How does a binder cover a small greasy patch when charged groups crowd its edges? Burying hydrocarbon is generally rewarding, but stripping water from a charge is costly unless a polar partner takes its place. The target here, a death domain-containing protein from the sponge Geodia barretti, poses this problem to a nanobody at a largely helical site. All the structures and binding effects described come from computation, and none has been measured.

Target sequence: MFELWFTDESSVESSTAATSIPSASDAPLPAPPTPETKPLGIKDLFSVCSELVGVAHKWKKVGLALRLDPDLLDRIEAKKNDVEDNLSDTLKEWLKKSYDTESFGDPSWKLLVDAVAHRAGGKDRALAMEIAAKYDVPPPQ

Starting nanobody: QLQLVESGGGLVQAGGSMRLSCAASRNISNLIMGWHRQAPGKQRELVAKINNKFTEYADSVKGRFTISRDNTKNTVYLQMNSLKVEDTAVYYCAAERKPTGREYWGQGTQVTVSS

In silico complex, binder last:
Amino acid sequence: MFELWFTDESSVESSTAATSIPSASDAPLPAPPTPETKPLGIKDLFSVCSELVGVAHKWKKVGLALRLDPDLLDRIEAKKNDVEDNLSDTLKEWLKKSYDTESFGDPSWKLLVDAVAHRAGGKDRALAMEIAAKYDVPPPQ
Amino acid sequence: QLQLVESGGGLVQAGGSMRLSCAASRNISNLIMGWHRQAPGKQRELVAKINNKFTEYADSVKGRFTISRDNTKNTVYLQMNSLKVEDTAVYYCAAERKPTGREYWGQGTQVTVSS
């Protein structure tokens, strides 16, 4: 029996928010993250890139909607790579928190959904709705 | 309907190289493709996956293995370099069709790395 590595990875994460077992220390364990607040990191780069491949040509708009520094996005563009490379570099910087996380929160599926929908045309909003359903986060307004 | 057939496995000495191929019976351009392996007595583990230009590797193979695809030949490759005895396993080609998430698996090919 073989398991689907792309969808099952997300379901495994939801029930074990504290996968490293902290010692019986003085510090209390944090509350398990809800689906919309579950933090994303570099380990999630493949998943976020794969969900956005259909809008890779809009990589710079996605980066702006994710609140990345426009100068950073200009440096990515200056490499003269293709749109999929640029999307990957953009999302990597987002997952590394190269933006004001205090104002906008840590990387999450909810933030990604809202950013994709922010530049709404039919295709971008439909993609955001699809991702929201897949990762069990509130749909974009 | 999609059938995946692996080839290229066999016996190789540690430090050697081997290339696995996965021939698909139809177009794979829109599929997420990957390689998994299962060593005796262990659970199957992801080795590498590819979607368009996006790739991901298990930590144990990073820098030694390279996944690639040729959509004109409907074929996915796994180039394995600097092979170690612990790489000995049955290697399976896998595909995922979006949006349904339907999985397709090959029959597997044995890779044996001898010291």

Residues are numbered sequentially along each chain, without an antibody numbering scheme. In the starting model, the binder's CDR2 loop lies across target F46, C49 and V53 and reaches the acidic D82, E84 and D85, while CDR3 meets target E51. Each round makes replacements in the parent, the best binder design so far.

## Round 1

Binder K98 forms a salt bridge with target E51, while its CDR3 neighbor R97 has no lasting contact. What does R97N+K98R do?

The pair is computed to be favorable and enters the parent. Binder R98 keeps the bridge to target E51, adds one to E130 and makes a backbone hydrogen bond with K134, which also pairs with binder E96. Since N97 stays unengaged, the likelier contributor is arginine, whose broad charged head can span neighboring carboxylates.

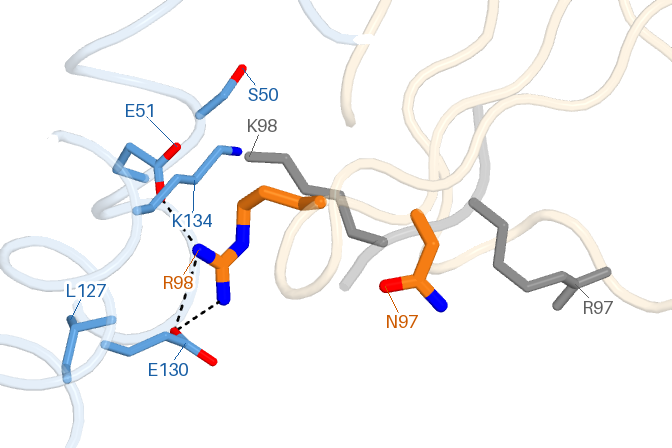
K98R+R97N near target E51, E130 and K134, with old side chains gray, new ones orange and target residues blue. Each close-up shows one of several predicted models, with close polar atoms joined by dashes; the text goes by what most predictions agree on, which may be fewer bonds.

## Round 2

Binder I32, in CDR1, rests on target F46, R98 holds its new bridges, and E103 in CDR3 has no steady partner. How does I32Y+R98K+E103D fare?

This variant is expected to be a much weaker binder and is discarded. It cannot be placed reliably on the target. Lysine at 98 was compatible with the starting complex, which casts some suspicion on the bulky tyrosine.

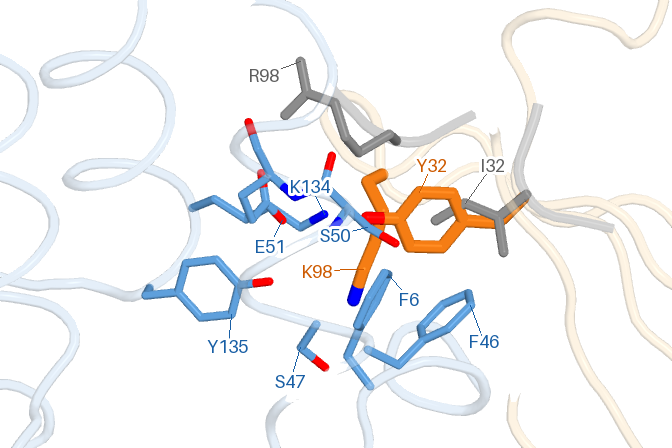
R98K+I32Y laid onto the parent's pose, near target F46, E51 and K134.

## Round 3

What follows from I32G+T55L, which removes the I32 side chain from target F46 and alters a CDR2 threonine that only grazes the same ring?

The change is computed to be unfavorable, so the parent stays. Binder G32 loses the contact, L55 remains marginal, and the nanobody shifts, bringing its N51 against target S50. Lost packing or a looser CDR1 could be responsible.

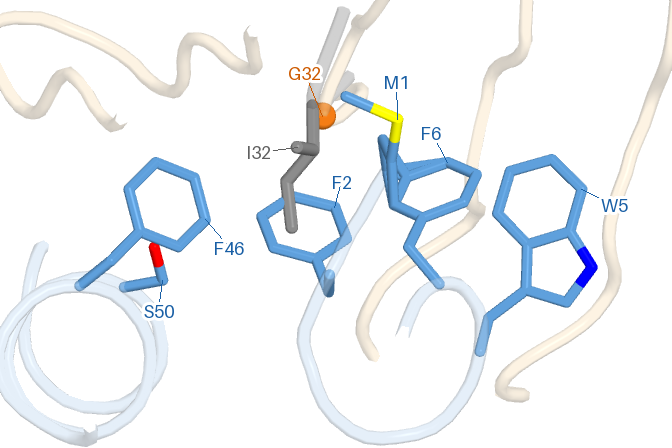
I32G with target W5, F6, F46 and S50.

## Round 4

Binder I32 and the CDR2 residue E56 both lie against target F46. What happens with the similarly shaped residues of I32T+E56D?

A much weaker binder is expected, and neither replacement is kept. No dependable complex emerges. Threonine is more polar and aspartate shorter, so together they may cover the ring poorly.

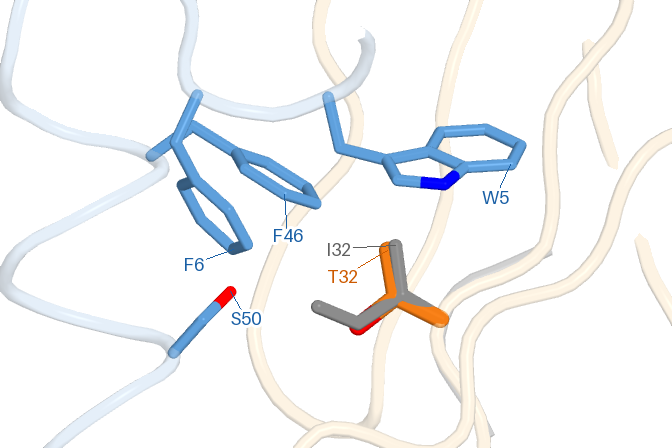
I32T overlaid on the parent's pose, beside target W5, F46 and S50.

## Round 5

In CDR2, binder K49 also leans on target F46, while R98 links target E51 and E130. Where does K49T+R98G lead?

It is computed to be strongly unfavorable and is dropped. The binding geometry becomes uncertain. Threonine lacks lysine's long hydrocarbon stem, and glycine cannot form a salt bridge, so either loss might matter.

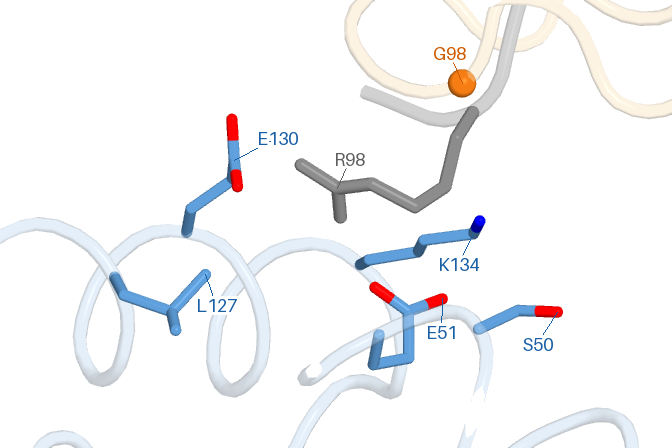
R98G laid onto the parent's pose, with target E51, E130 and K134.

## Round 6

R98V+R102E changes the arginine paired with target E51 and E130, along with a CDR3 arginine that has no stable contact. How does the design respond?

It is expected to bind far more weakly, leaving the parent in place. No trustworthy pose is found. Removing positive charge and adding negative charge plausibly makes CDR3 a poor match for those glutamates.

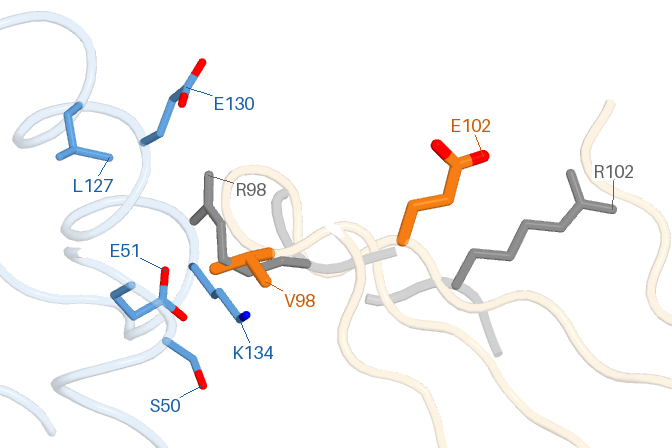
R98V+R102E with target E51, E130 and K134.

## Round 7

Binder S29, in CDR1, has no regular partner, and T55 just brushes target F46. What comes of S29T+T55I?

The result is expected to be a stronger binder and becomes the parent. Binder T29 is still unengaged and I55 still only skims target F46, so the contacts do not explain the gain.

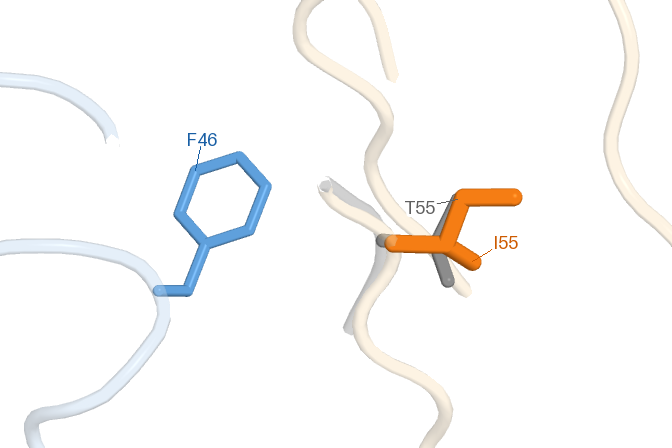
T55I beside target F46.

## Round 8

Binder N51 touches target F46 and hydrogen-bonds to S50. Nearby in CDR2, F54 nestles among target F46, C49, V53, E84 and S88, while binder R98 maintains its salt bridges. What is the effect of N51Y+F54L+R98A?

The combination is computed to be highly unfavorable and is set aside. Without a credible pose, altered CDR2 packing cannot be separated from the loss of arginine's charge.

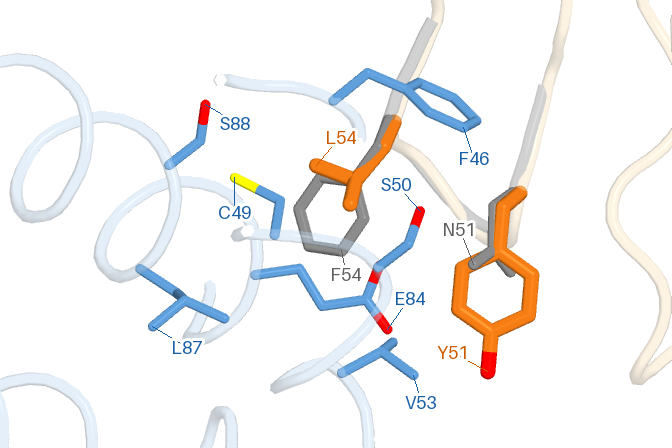
F54L+N51Y overlaid on the parent's pose, among target F46, C49, S50 and V53.

## Round 9

Binder N52 contacts target V53 and hydrogen-bonds to E84. With binder K49 on target F46, and binder R98 bridging target E51 and E130, how does K49R+N52D+R98K turn out?

Binding is expected to be much weaker, and the parent is retained. The model settles on no reliable arrangement. Aspartate may be repelled by target E84, although the exchanges of lysine and arginine could contribute too.

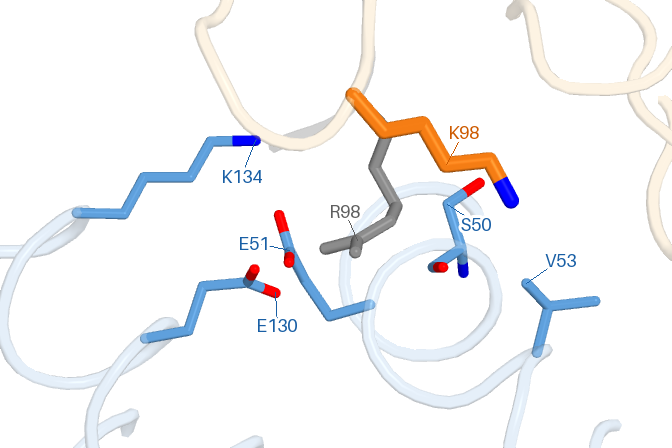
R98K laid onto the parent's pose, near target S50, E51 and E130.

## Round 10

Suppose threonine replaces both the asparagine bonded to target E84 and the isoleucine at the edge of target F46. What does N52T+I55T bring?

The pair is computed to be unfavorable and goes no further. Binder T52 touches target V53 but lets go of E84, and binder K53 loses its backbone hydrogen bond with that glutamate. This polar network probably matters, though part of round 7 is also undone.

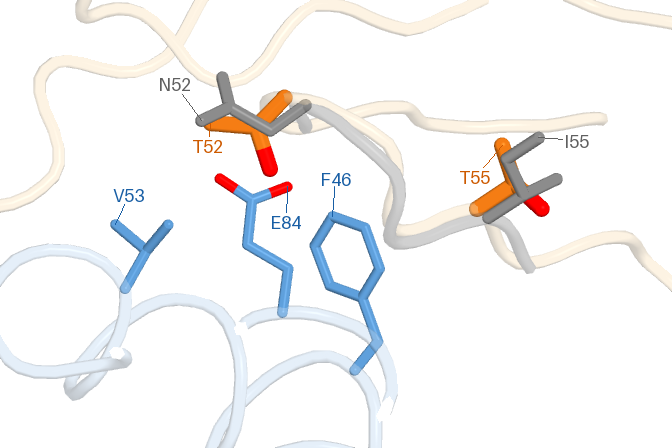
N52T+I55T with target F46, V53 and E84.

## Round 11

Binder N51 sits on target F46 and hydrogen-bonds to S50, whereas binder N30 and E103 make no persistent contact. What should we expect from N30K+N51F+E103T?

These replacements are computed to be favorable, and all carry forward. In a shifted pose, binder F51 lies against target F46, S50 and V53. Binder F54 gains contact with target S50 and binder K53 with target D85, while binder N52 leaves target V53. Wider nonpolar coverage plausibly outweighs the lost hydrogen bond, but N51F is not tested alone.

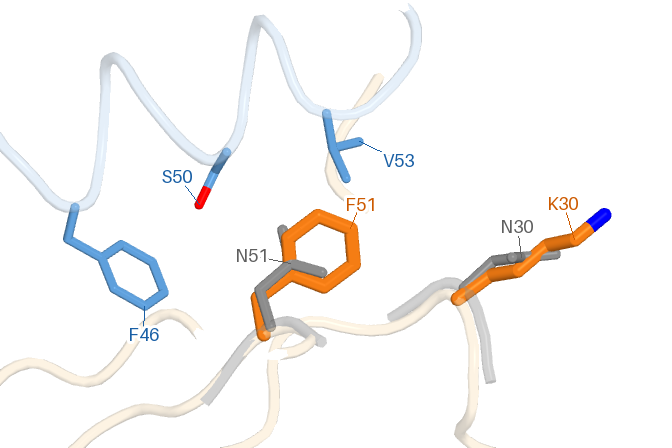
N51F+N30K with target F46, S50 and V53.

## Round 12

Binder K53 forms salt bridges with target D82 and D85, while binder I32 and F54 both meet target F46. How does I32L+K53H+F54H compare?

It is expected to be a far weaker binder and is not adopted. Its placement is unresolved. Histidine is mostly uncharged at neutral pH yet fairly polar, so it may replace neither lysine's charge nor phenylalanine's greasy face.

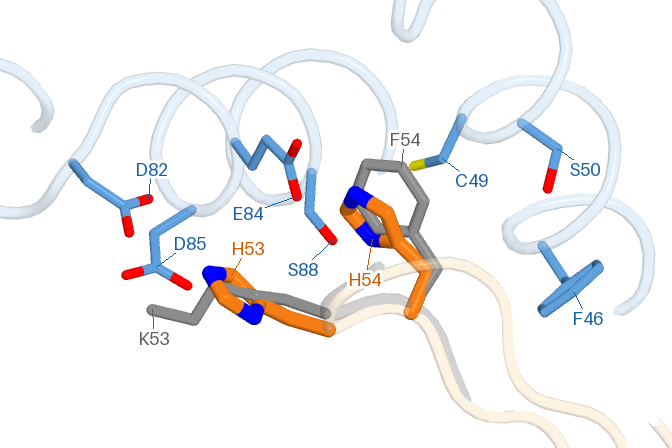
F54H+K53H overlaid on the parent's pose, near target F46, D82, E84 and D85.

## Round 13

Binder F51 and F54 share target F46, S50 and V53, with binder I55 at the margin. What happens when F51M+F54L+I55L substitutes other hydrophobic shapes?

The exchange is computed to be very unfavorable, and the parent stands. Binder M51 and L54 still reach target F46 and C49, but neither reaches V53. As the pose moves, binder N52 switches from target E84 to D85, and binder K53 loses its links to target D82 and E84. The flat rings may hold CDR2 in register with its polar partners.

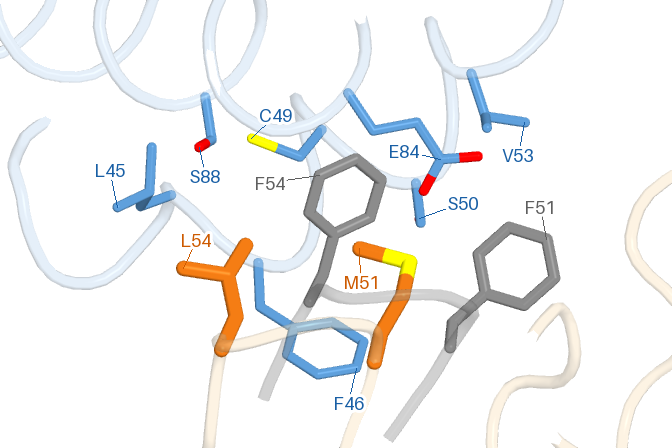
F54L+F51M among target L45, F46, C49 and V53.

## Round 14

Binder F54 spans from target F46 to E84, and binder E56 flanks F46. With F51 left in place, what does F54L+E56M do?

Much weaker binding is expected, so the pair is dropped. Binder M56 retains target F46, but binder L54 trades target S50, V53 and E84 for L45. The displaced nanobody loses hydrogen bonds to target E84 and K134, suggesting that leucine seats the loop differently.

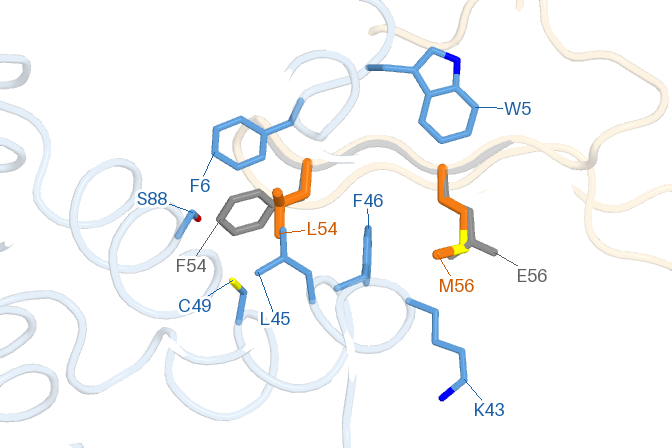
F54L+E56M near target L45, F46 and C49, with the parent laid onto the new pose.

## Round 15

I32P+F54L changes the binder's CDR1 contact with target F46 and the ring lying between target F46 and E84. Which way does this go?

It is computed to be strongly unfavorable, and the parent is unchanged. Binder P32 touches target F46 and S50, but binder L54 again moves to target L45, and the bonds to target D82 and E84 disappear. This recurring shift implicates F54L, without isolating it.

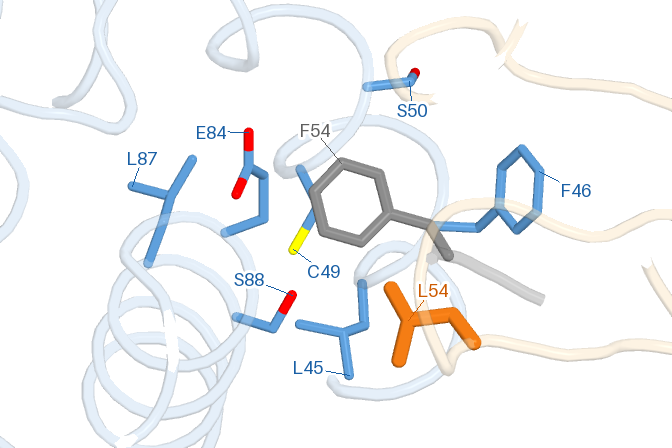
F54L among target L45, F46, C49 and E84.

## Round 16

Binder N52 hydrogen-bonds to target E84, and binder R98 pairs with target E51 and E130. What if N52R+R98H moves the positive charge from CDR3 to CDR2?

The variant is expected to be a much weaker binder and is left behind. Binder R52 does form a salt bridge with target E84, but the pose shifts and binder K53 loses its backbone bond there. Binder H98 engages only target S50. The new ion pair apparently cannot repay these losses.

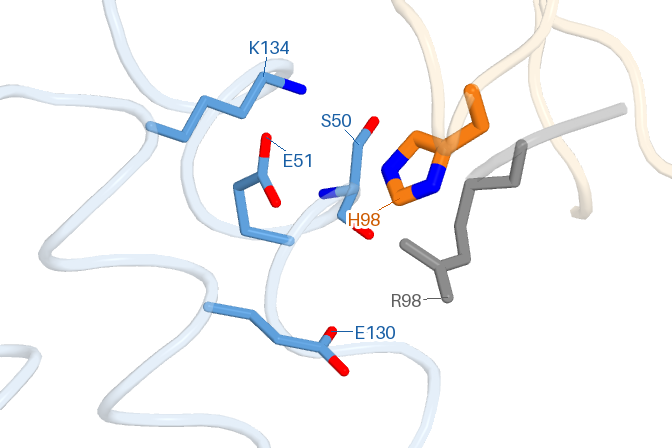
R98H with target S50, E51, E130 and K134.

## Round 17

Binder N52 bonds to target E84, binder F54 covers the hydrophobic patch, and P99 in CDR3 lightly touches target E130 and K134. What results from N52Q+F54L+P99R?

The set is computed to be highly unfavorable and is not kept. Binder Q52 merely grazes target V53, binder L54 covers less of the patch, and binder R99 scarcely reaches target E130. In the altered pose, binder K53 loses its bond to target E84 and binder R98 its bridge to target E130. A misfit in CDR2 may thus spread across the interface.

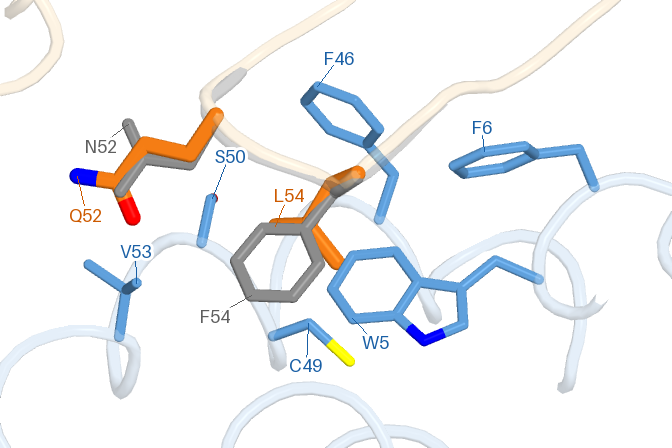
F54L+N52Q near target F46, C49, S50 and V53, with the parent laid onto the new pose.

## What the target wants

The best design comes from round 11 and carries S29T+N30K+N51F+T55I+R97N+K98R+E103T. It is expected to be a far stronger binder than the starting nanobody, and its interface is modelled with confidence.

Final sequence: QLQLVESGGGLVQAGGSMRLSCAASRNITKLIMGWHRQAPGKQRELVAKIFNKFIEYADSVKGRFTISRDNTKNTVYLQMNSLKVEDTAVYYCAAENRPTGRTYWGQGTQVTVSS

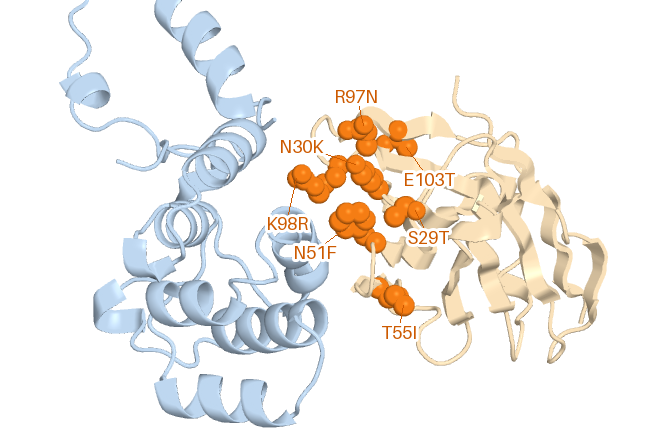
The whole final complex, with the target pale blue, the binder pale orange and side chains that differ from the start as orange spheres.

The predictions favor an aromatic center, with phenylalanines at binder positions 51 and 54 covering target F46, S50 and V53, and the latter extending to target C49, E84 and S88. Binder I32, K49 and E56 complete the packing around target F46. On one flank, the preferred arrangement has a neutral asparagine at binder 52 bonded to target E84 and a lysine at binder 53 paired with target D82 and D85. On the other, arginine at binder 98 joins target E51 and E130. Isoleucine at binder 55 accompanies a predicted gain, with no clear structural reason.

The predictions disfavor designs that put leucine or histidine at binder 54, give up R98, or replace I32 or N52, although every replacement comes with others and individual blame remains an inference. Keeping a residue hydrophobic or keeping its charge is no guarantee in these models, which favor side chains that cover the greasy patch while leaving the polar partners on both flanks aligned.